# Reading a minibinder's interface with a multidrug resistance operon repressor

The surface covered by this binder lies mostly along one helix of the multidrug resistance operon repressor from Marinomonas spartinae. Charged and nonpolar side chains mingle there, with other helices and loops close by. The binder, 64 residues long, met this surface with two helices.

Target sequence: MEDQALALRSLFIGSIDSLKIAMKKAMMEQNISGSPLLFFVLDHIQNIPNCTALDISQKMHRDKGQVTRVIKELIDKGLVTKQINQRDRRSNFIFLTEEGKAYHRILKHADNDAITLMKTNISSEELDTFLRVGQRMLQNIQSHIKEP

Starting binder: SSLTPEERRERAAMRYRSAKRAAELYIQAVKRGDDKESKEEAQEFKDLYKFFTSRGNRSLREAQ

A model of the two together, with the target as the first chain:
Amino acid sequence: MEDQALALRSLFIGSIDSLKIAMKKAMMEQNISGSPLLFFVLDHIQNIPNCTALDISQKMHRDKGQVTRVIKELIDKGLVTKQINQRDRRSNFIFLTEEGKAYHRILKHADNDAITLMKTNISSEELDTFLRVGQRMLQNIQSHIKEP
Amino acid sequence: SSLTPEERRERAAMRYRSAKRAAELYIQAVKRGDDKESKEEAQEFKDLYKFFTSRGNRSLREAQ
Repeated sequence: MEDQALALRSLFIGSIDSLKIAMKKAMMEQNISGSPLLFFVLDHIQNIPNCTALDISQKMHRDKGQVTRVIKELIDKGLVTKQINQRDRRSNFIFLTEEGKAYHRILKHADNDAITLMKTNISSEELDTFLRVGQRMLQNIQSHIKEP
Repeated sequence: SSLTPEERRERAAMRYRSAKRAAELYIQAVKRGDDKESKEEAQEFKDLYKFFTSRGNRSLREAQ
């Protein structure tokens, strides 16, 4: 008798923690101190047009205060900059600097490498099935969280 | 910039370390093959090598 609930929990937590460790190593190789969260925020800034701290908070399901502190750290490192949002002066647009774009590309390669390693000896059909089932599981829990 | 000469030398060293990583990634892409994707990736990392080297050189000049 197998405990699917324990195996499922261990799979997701173990996978996320392993990817974070891989990113932390890549950041340390680039002399970028801090949590792997710095990369994930950089990646959202790269991919969200006219990005704000609220956009990142919503995408990452994280407290806006926490996201704001990460953005401040990235600004201090010279990787990110803010510009005035003309429509809402309380909310700045956030951009990668030229240095931020360069470091993002190196770290993105490391992230892609880790994902490629996870897919080793897994067929497209197996991966497609895993993703379809996984997306349904994610939707189920997210629908429950949103209920009043 | 308000950085001290020591801080500028440290930034230069960091940038040269990043240039080294870009060079390693360039070599990996070249070794992977001559297909279009490998060539485009190699060129991308070659450009990053030049970027980091140029920024490191600038930091050293500004520290003098």

The structures and binding effects described here are a model's predictions, plausible estimates that were never measured. Each design was compared with the reference, meaning the best design up to that point.

## F to V at position 51

In the binder's second helix, F51 lay against the target's E98, E99 and A102. Replacing it with V brought a large predicted loss. The model could not place the binder reliably, perhaps because valine is short and branches at its beta carbon, which suits helices poorly.

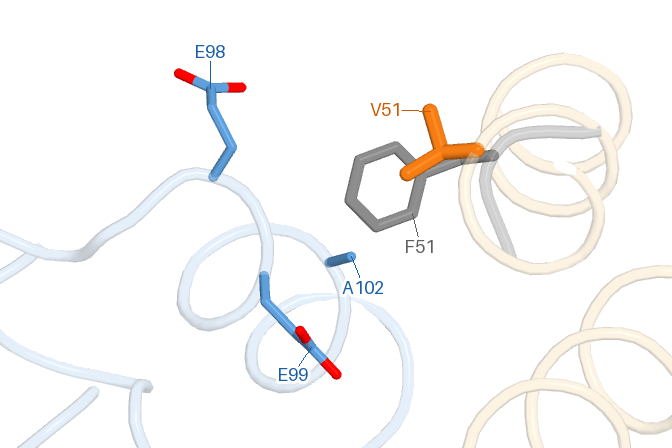
F to V at position 51 beside target E98, E99 and A102, with the old side chain gray, the new one orange and target residues blue. Dashes in these pictures mark polar contacts in a single prediction; the discussion ignores those that don't recur across predictions.

## E to I at position 44

The binder's E44, also in the second helix, rested against target R105 and formed a salt bridge with it. With I here, the design ranked lower. Isoleucine only grazed R105, and the binder's E41 and F45 lost their contacts with that arginine too. Removing its charged partner probably cost the design.

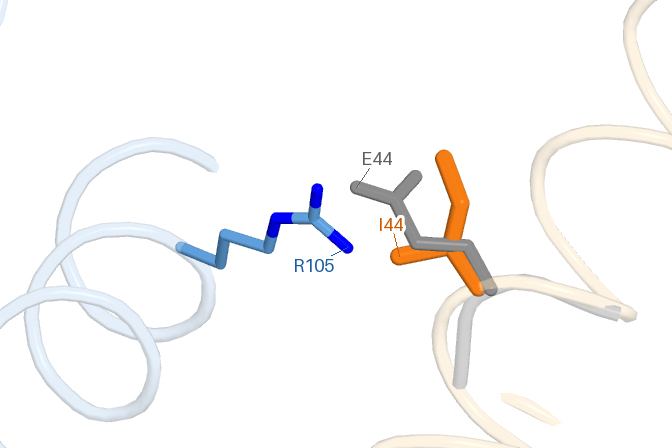
E to I at position 44, with target R105.

## R to F at position 11

R11, in the binder's first helix, only brushed target K77. Replacing it with F left the ranking essentially unchanged. The ring found no lasting contact, and although binder S18 lost its hydrogen bond to target Y103, position 11 apparently contributed little at this stage.

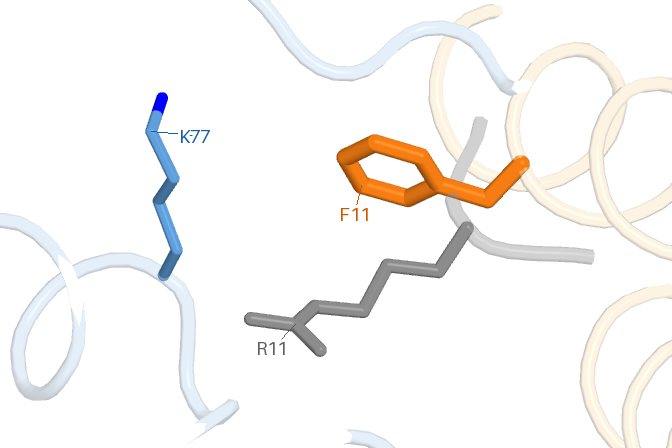
R to F at position 11, with target K77.

## F to L at position 52

The binder's F52 sat on a largely nonpolar patch formed by target A102, Y103 and I106. Its replacement with L gave a predicted loss. Leucine kept A102 and Y103 but no longer reached I106, suggesting that the larger ring covered the patch better.

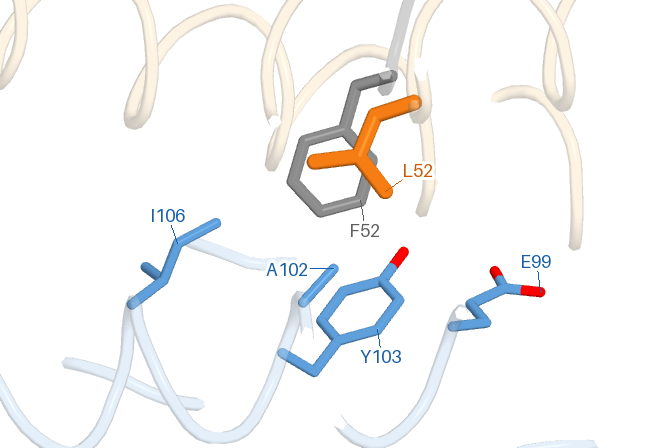
F to L at position 52, with target E99, A102, Y103 and I106.

## M to F at position 14

M14, in the binder's first helix, leaned on target N31. The design with F here ranked higher and became the reference. The ring settled against target L79 and Y103, probably better partners for a hydrophobic group than a polar asparagine. Binder R11 also gained a hydrogen bond to the backbone of target K77, and binder R21 reached target I106, while the S18 hydrogen bond to Y103 and the E41 salt bridge disappeared.

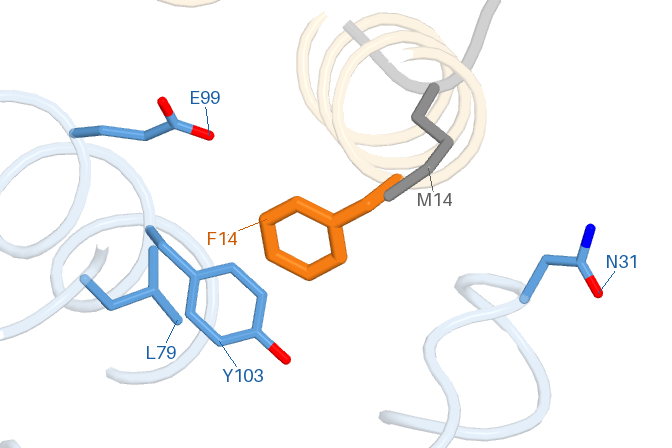
M to F at position 14, with target N31, L79, E99 and Y103.

## F to Y at position 45

The binder's F45 lay across target R105 and H109. Replacing it with Y added just a hydroxyl group, and the design ranked far lower. Tyrosine made a hydrogen bond to H109 but gave up the earlier packing, and binder R11 lost its bond to target K77. The new polar contact seemed a poor trade for a well-seated ring.

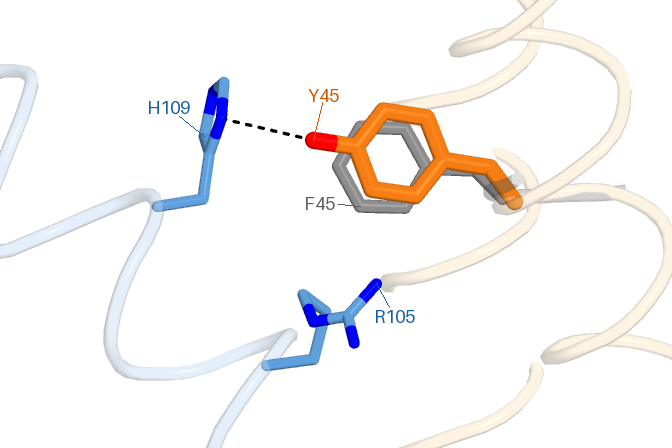
F to Y at position 45, with target R105 and H109.

## F to M at position 45, F to L at 52 and R to A at 55

These replacements all fell in the binder's second helix. F45 touched target R105 and H109, F52 covered E99, A102, Y103 and I106, and R55 formed salt bridges with E98 and E99. The result was a large predicted loss, with no dependable placement of the binder. Removing both rings and a charge presumably stripped away too much, though each replacement's share is unknown.

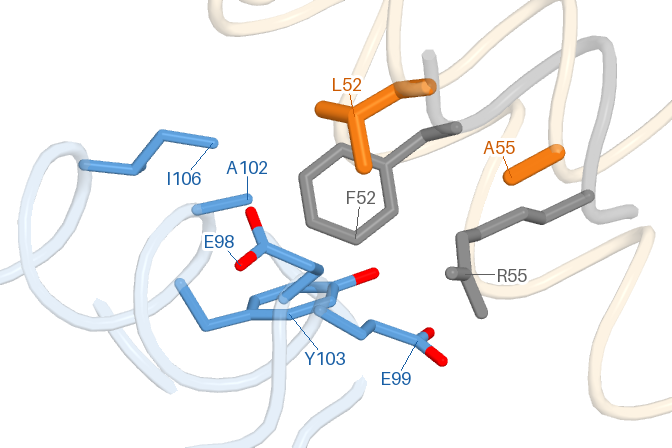
F to L at position 52 and R to A at 55, with target E98, E99, A102, Y103 and I106.

## S to T at position 18

In the reference, binder S18 made only glancing contact with target Y103 and I106. T at this first-helix position ranked lower. Threonine pressed against Y103, but binder R11 lost its bond to target K77 and binder R21 left I106. The extra methyl group may have nudged the helix away from these contacts.

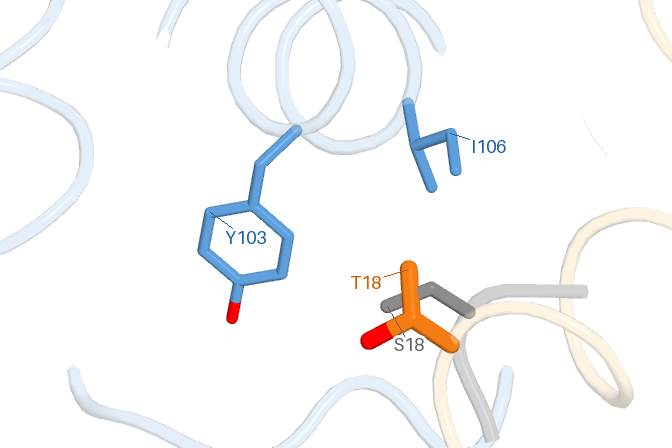
S to T at position 18, with target Y103 and I106.

## L to I at position 25

Farther along the binder's first helix, L25 rested on target H109. Replacing it with I produced a predicted gain, and this design became the reference. Isoleucine still touched H109, while binder F45 now reached target I106. The altered branching may have helped the neighboring ring settle.

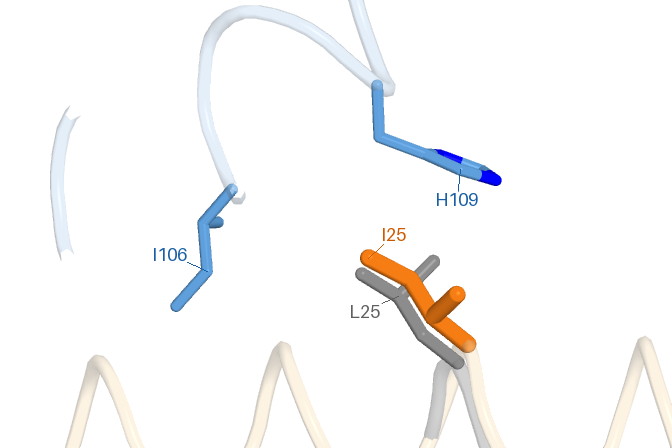
L to I at position 25, with target I106 and H109.

## I to M at position 25

The binder's I25, in contact with target H109, was next replaced with M. A large predicted loss followed. Methionine reached both I106 and H109, but binder F45 lost its packing against target R105 and I106. The longer chain plausibly intruded on space that the ring had used.

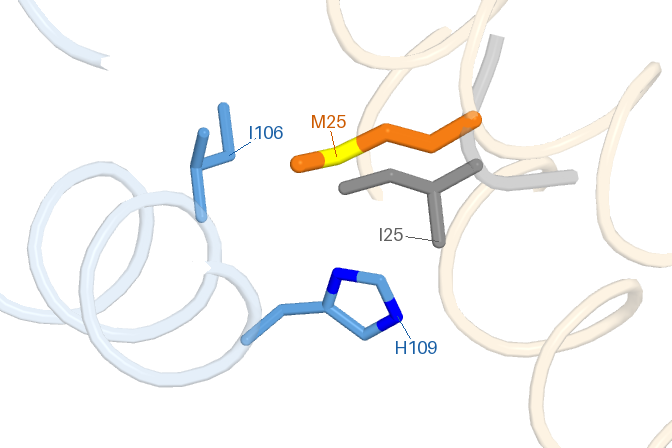
I to M at position 25, with target I106 and H109.

## R to M at position 11

By now, binder R11 touched target K77 and formed hydrogen bonds to the backbone of D76 and K77. With M in its place, the design ranked lower. Methionine cannot donate such bonds and made no stable contact, while binder F14 lost target L79 and met N31. The arginine seemed to matter more now that it had backbone partners.

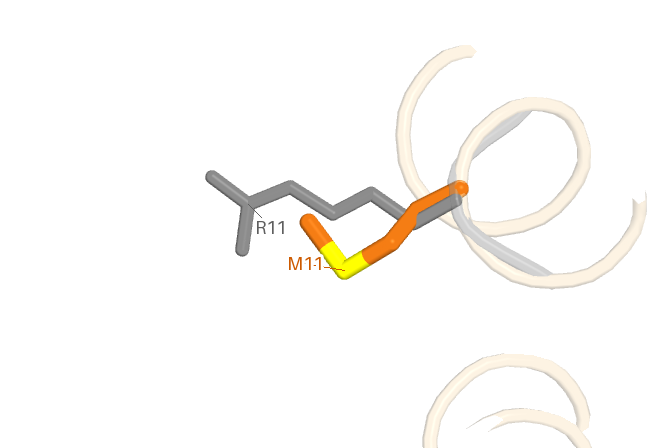
R to M at position 11, with the old binder overlaid on the new pose and no target residue near enough to draw.

## F to I at position 51

The binder's F51 still lay against target E98, E99 and A102 when it was replaced with I. This design ranked far lower, and the model found no convincing pose. Isoleucine shares valine's beta branch, which strengthened the suspicion that this shape fitted the position badly.

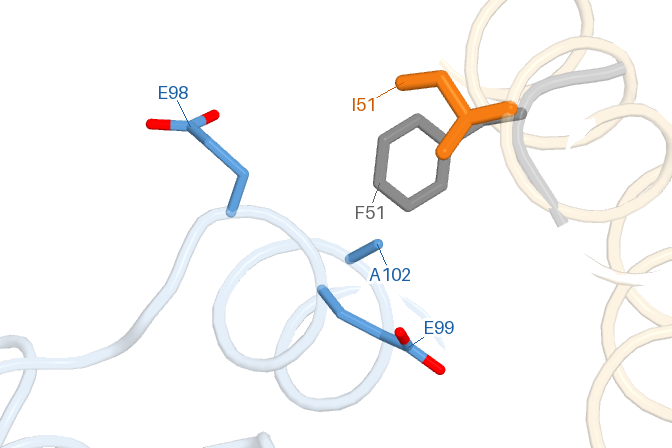
F to I at position 51, with target E98, E99 and A102.

## R to Y at position 15, L to I at 48 and F to L at 51

In the binder's first helix, R15 formed a salt bridge with target E99. In the second, L48 touched A102 and R105, and F51 touched E98, E99 and A102. Together, the replacements gave a predicted gain and a new reference.

Y15 lay against target K77 and E99 and hydrogen-bonded to the K77 backbone, while binder R11 traded its bond there for one to the backbone of target I75. I48 added contact with target I106, L51 kept only E98, and binder F45 left target H109. Broader packing may explain the gain, but no replacement can be credited alone. Position 51 evidently could do without a ring in this setting, perhaps because leucine lacks the beta branch.

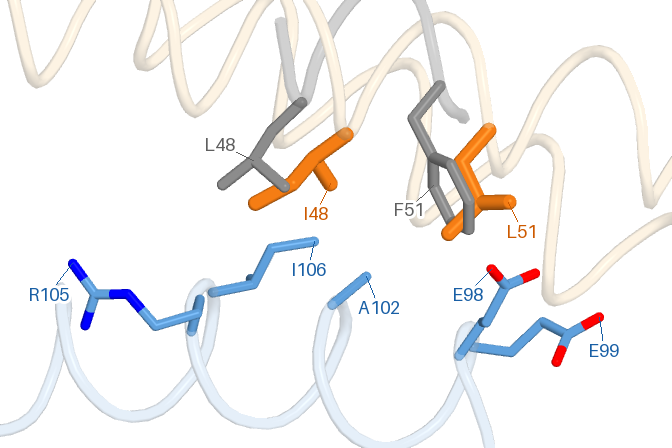
L to I at position 48 and F to L at 51, with target E98, E99, A102, R105 and I106.

## F to H at position 14

The binder's F14 now nestled against target K77, L79 and Y103. Replacing it with H gave no appreciable predicted gain or loss, so the reference stayed. Histidine turned to target N31 and hydrogen-bonded to it. Binder R11 lost its contacts, but binder Y15 gained a hydrogen bond to target E99, and S18 to Q30 and Y103. One set of interactions apparently offset the other.

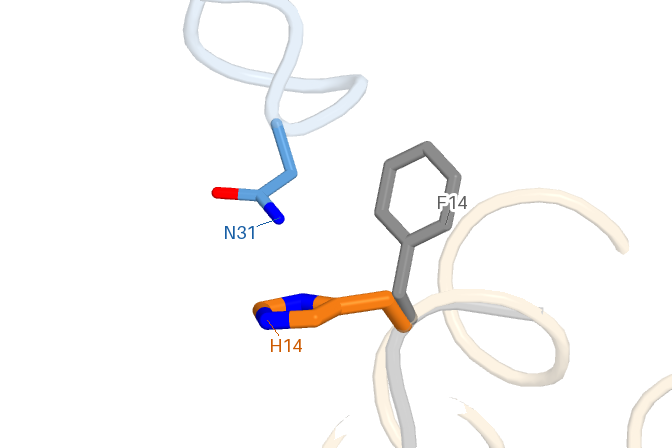
F to H at position 14, with target N31 and the old binder overlaid on the new pose.

## Y to W at position 15, R to L at 21 and I to E at 25

Along the binder's first helix, Y15 touched target K77 and E99 and bonded to the K77 backbone. R21 hydrogen-bonded to Q30 and lay against Q30, I32 and I106, while I25 rested on H109. The combined replacements ranked far lower.

W15 touched target L79 and E99 without the backbone bond, L21 kept the packing but lost the bond to Q30, and E25 bonded to H109. The missing hydrogen bonds or the new charge near nonpolar residues could be responsible, but their effects could not be separated.

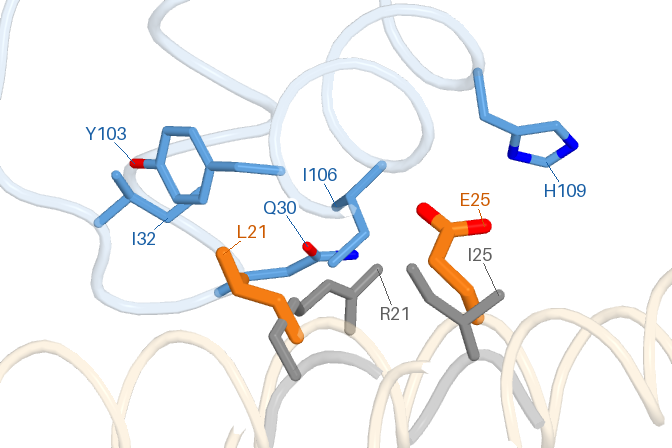
R to L at position 21 and I to E at 25, with target Q30, I32, Y103, I106 and H109.

## R to Q at position 21

Binder R21, with its hydrogen bond to target Q30 and its packing on Q30, I32 and I106, was replaced with Q alone. The design ranked about level with the reference, which was kept. Glutamine still touched I32 and I106 and bonded to the backbone of target N31 instead, suggesting that a positive charge was dispensable here.

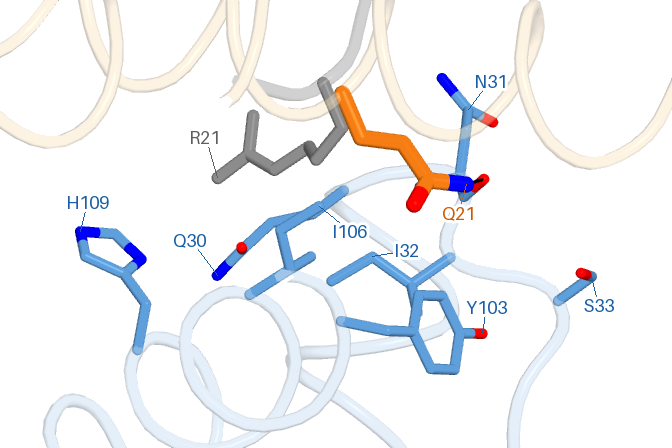
R to Q at position 21, with target Q30, N31, I32, Y103 and I106 among the residues drawn.

## The best design and what the predictions favor

The best design carried M to F at position 14, R to Y at 15, L to I at 25, L to I at 48 and F to L at 51. It ranked far higher than the start, with a confidently predicted interface.

Final binder: SSLTPEERRERAAFYYRSAKRAAEIYIQAVKRGDDKESKEEAQEFKDIYKLFTSRGNRSLREAQ

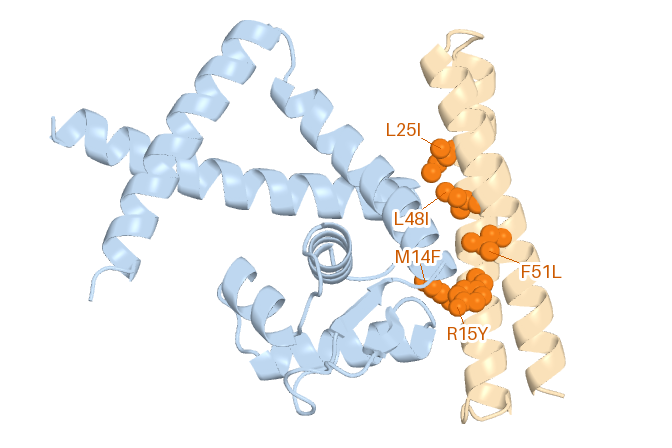
The whole final complex, with the target pale blue, the binder pale orange and side chains that differ from the start as orange spheres.

The predictions favor a hydrophobic center over target A102, Y103 and I106, supplied by binder F45, I48 and F52. Around it, they favor complementary charges: binder E44 against target R105, and probably R55 against E98 and E99, although R55 was never replaced alone.

On the binder's first helix, they favor R11 and Y15 reaching the target backbone from I75 to K77, though Y15 was introduced only in combination. Position 14 suited a ring, either F or H. Position 18 did better with the small S, position 21 accepted a long polar R or Q, and position 25 did best with I against target H109.

The replacements to avoid, by these predictions, are beta-branched V or I at position 51, Y at 45, L at 52, I at 44, T at 18 and M at 25, along with M at 11 once the arginine has backbone partners. An added contact deserves caution whenever it costs a neighboring side chain its packing.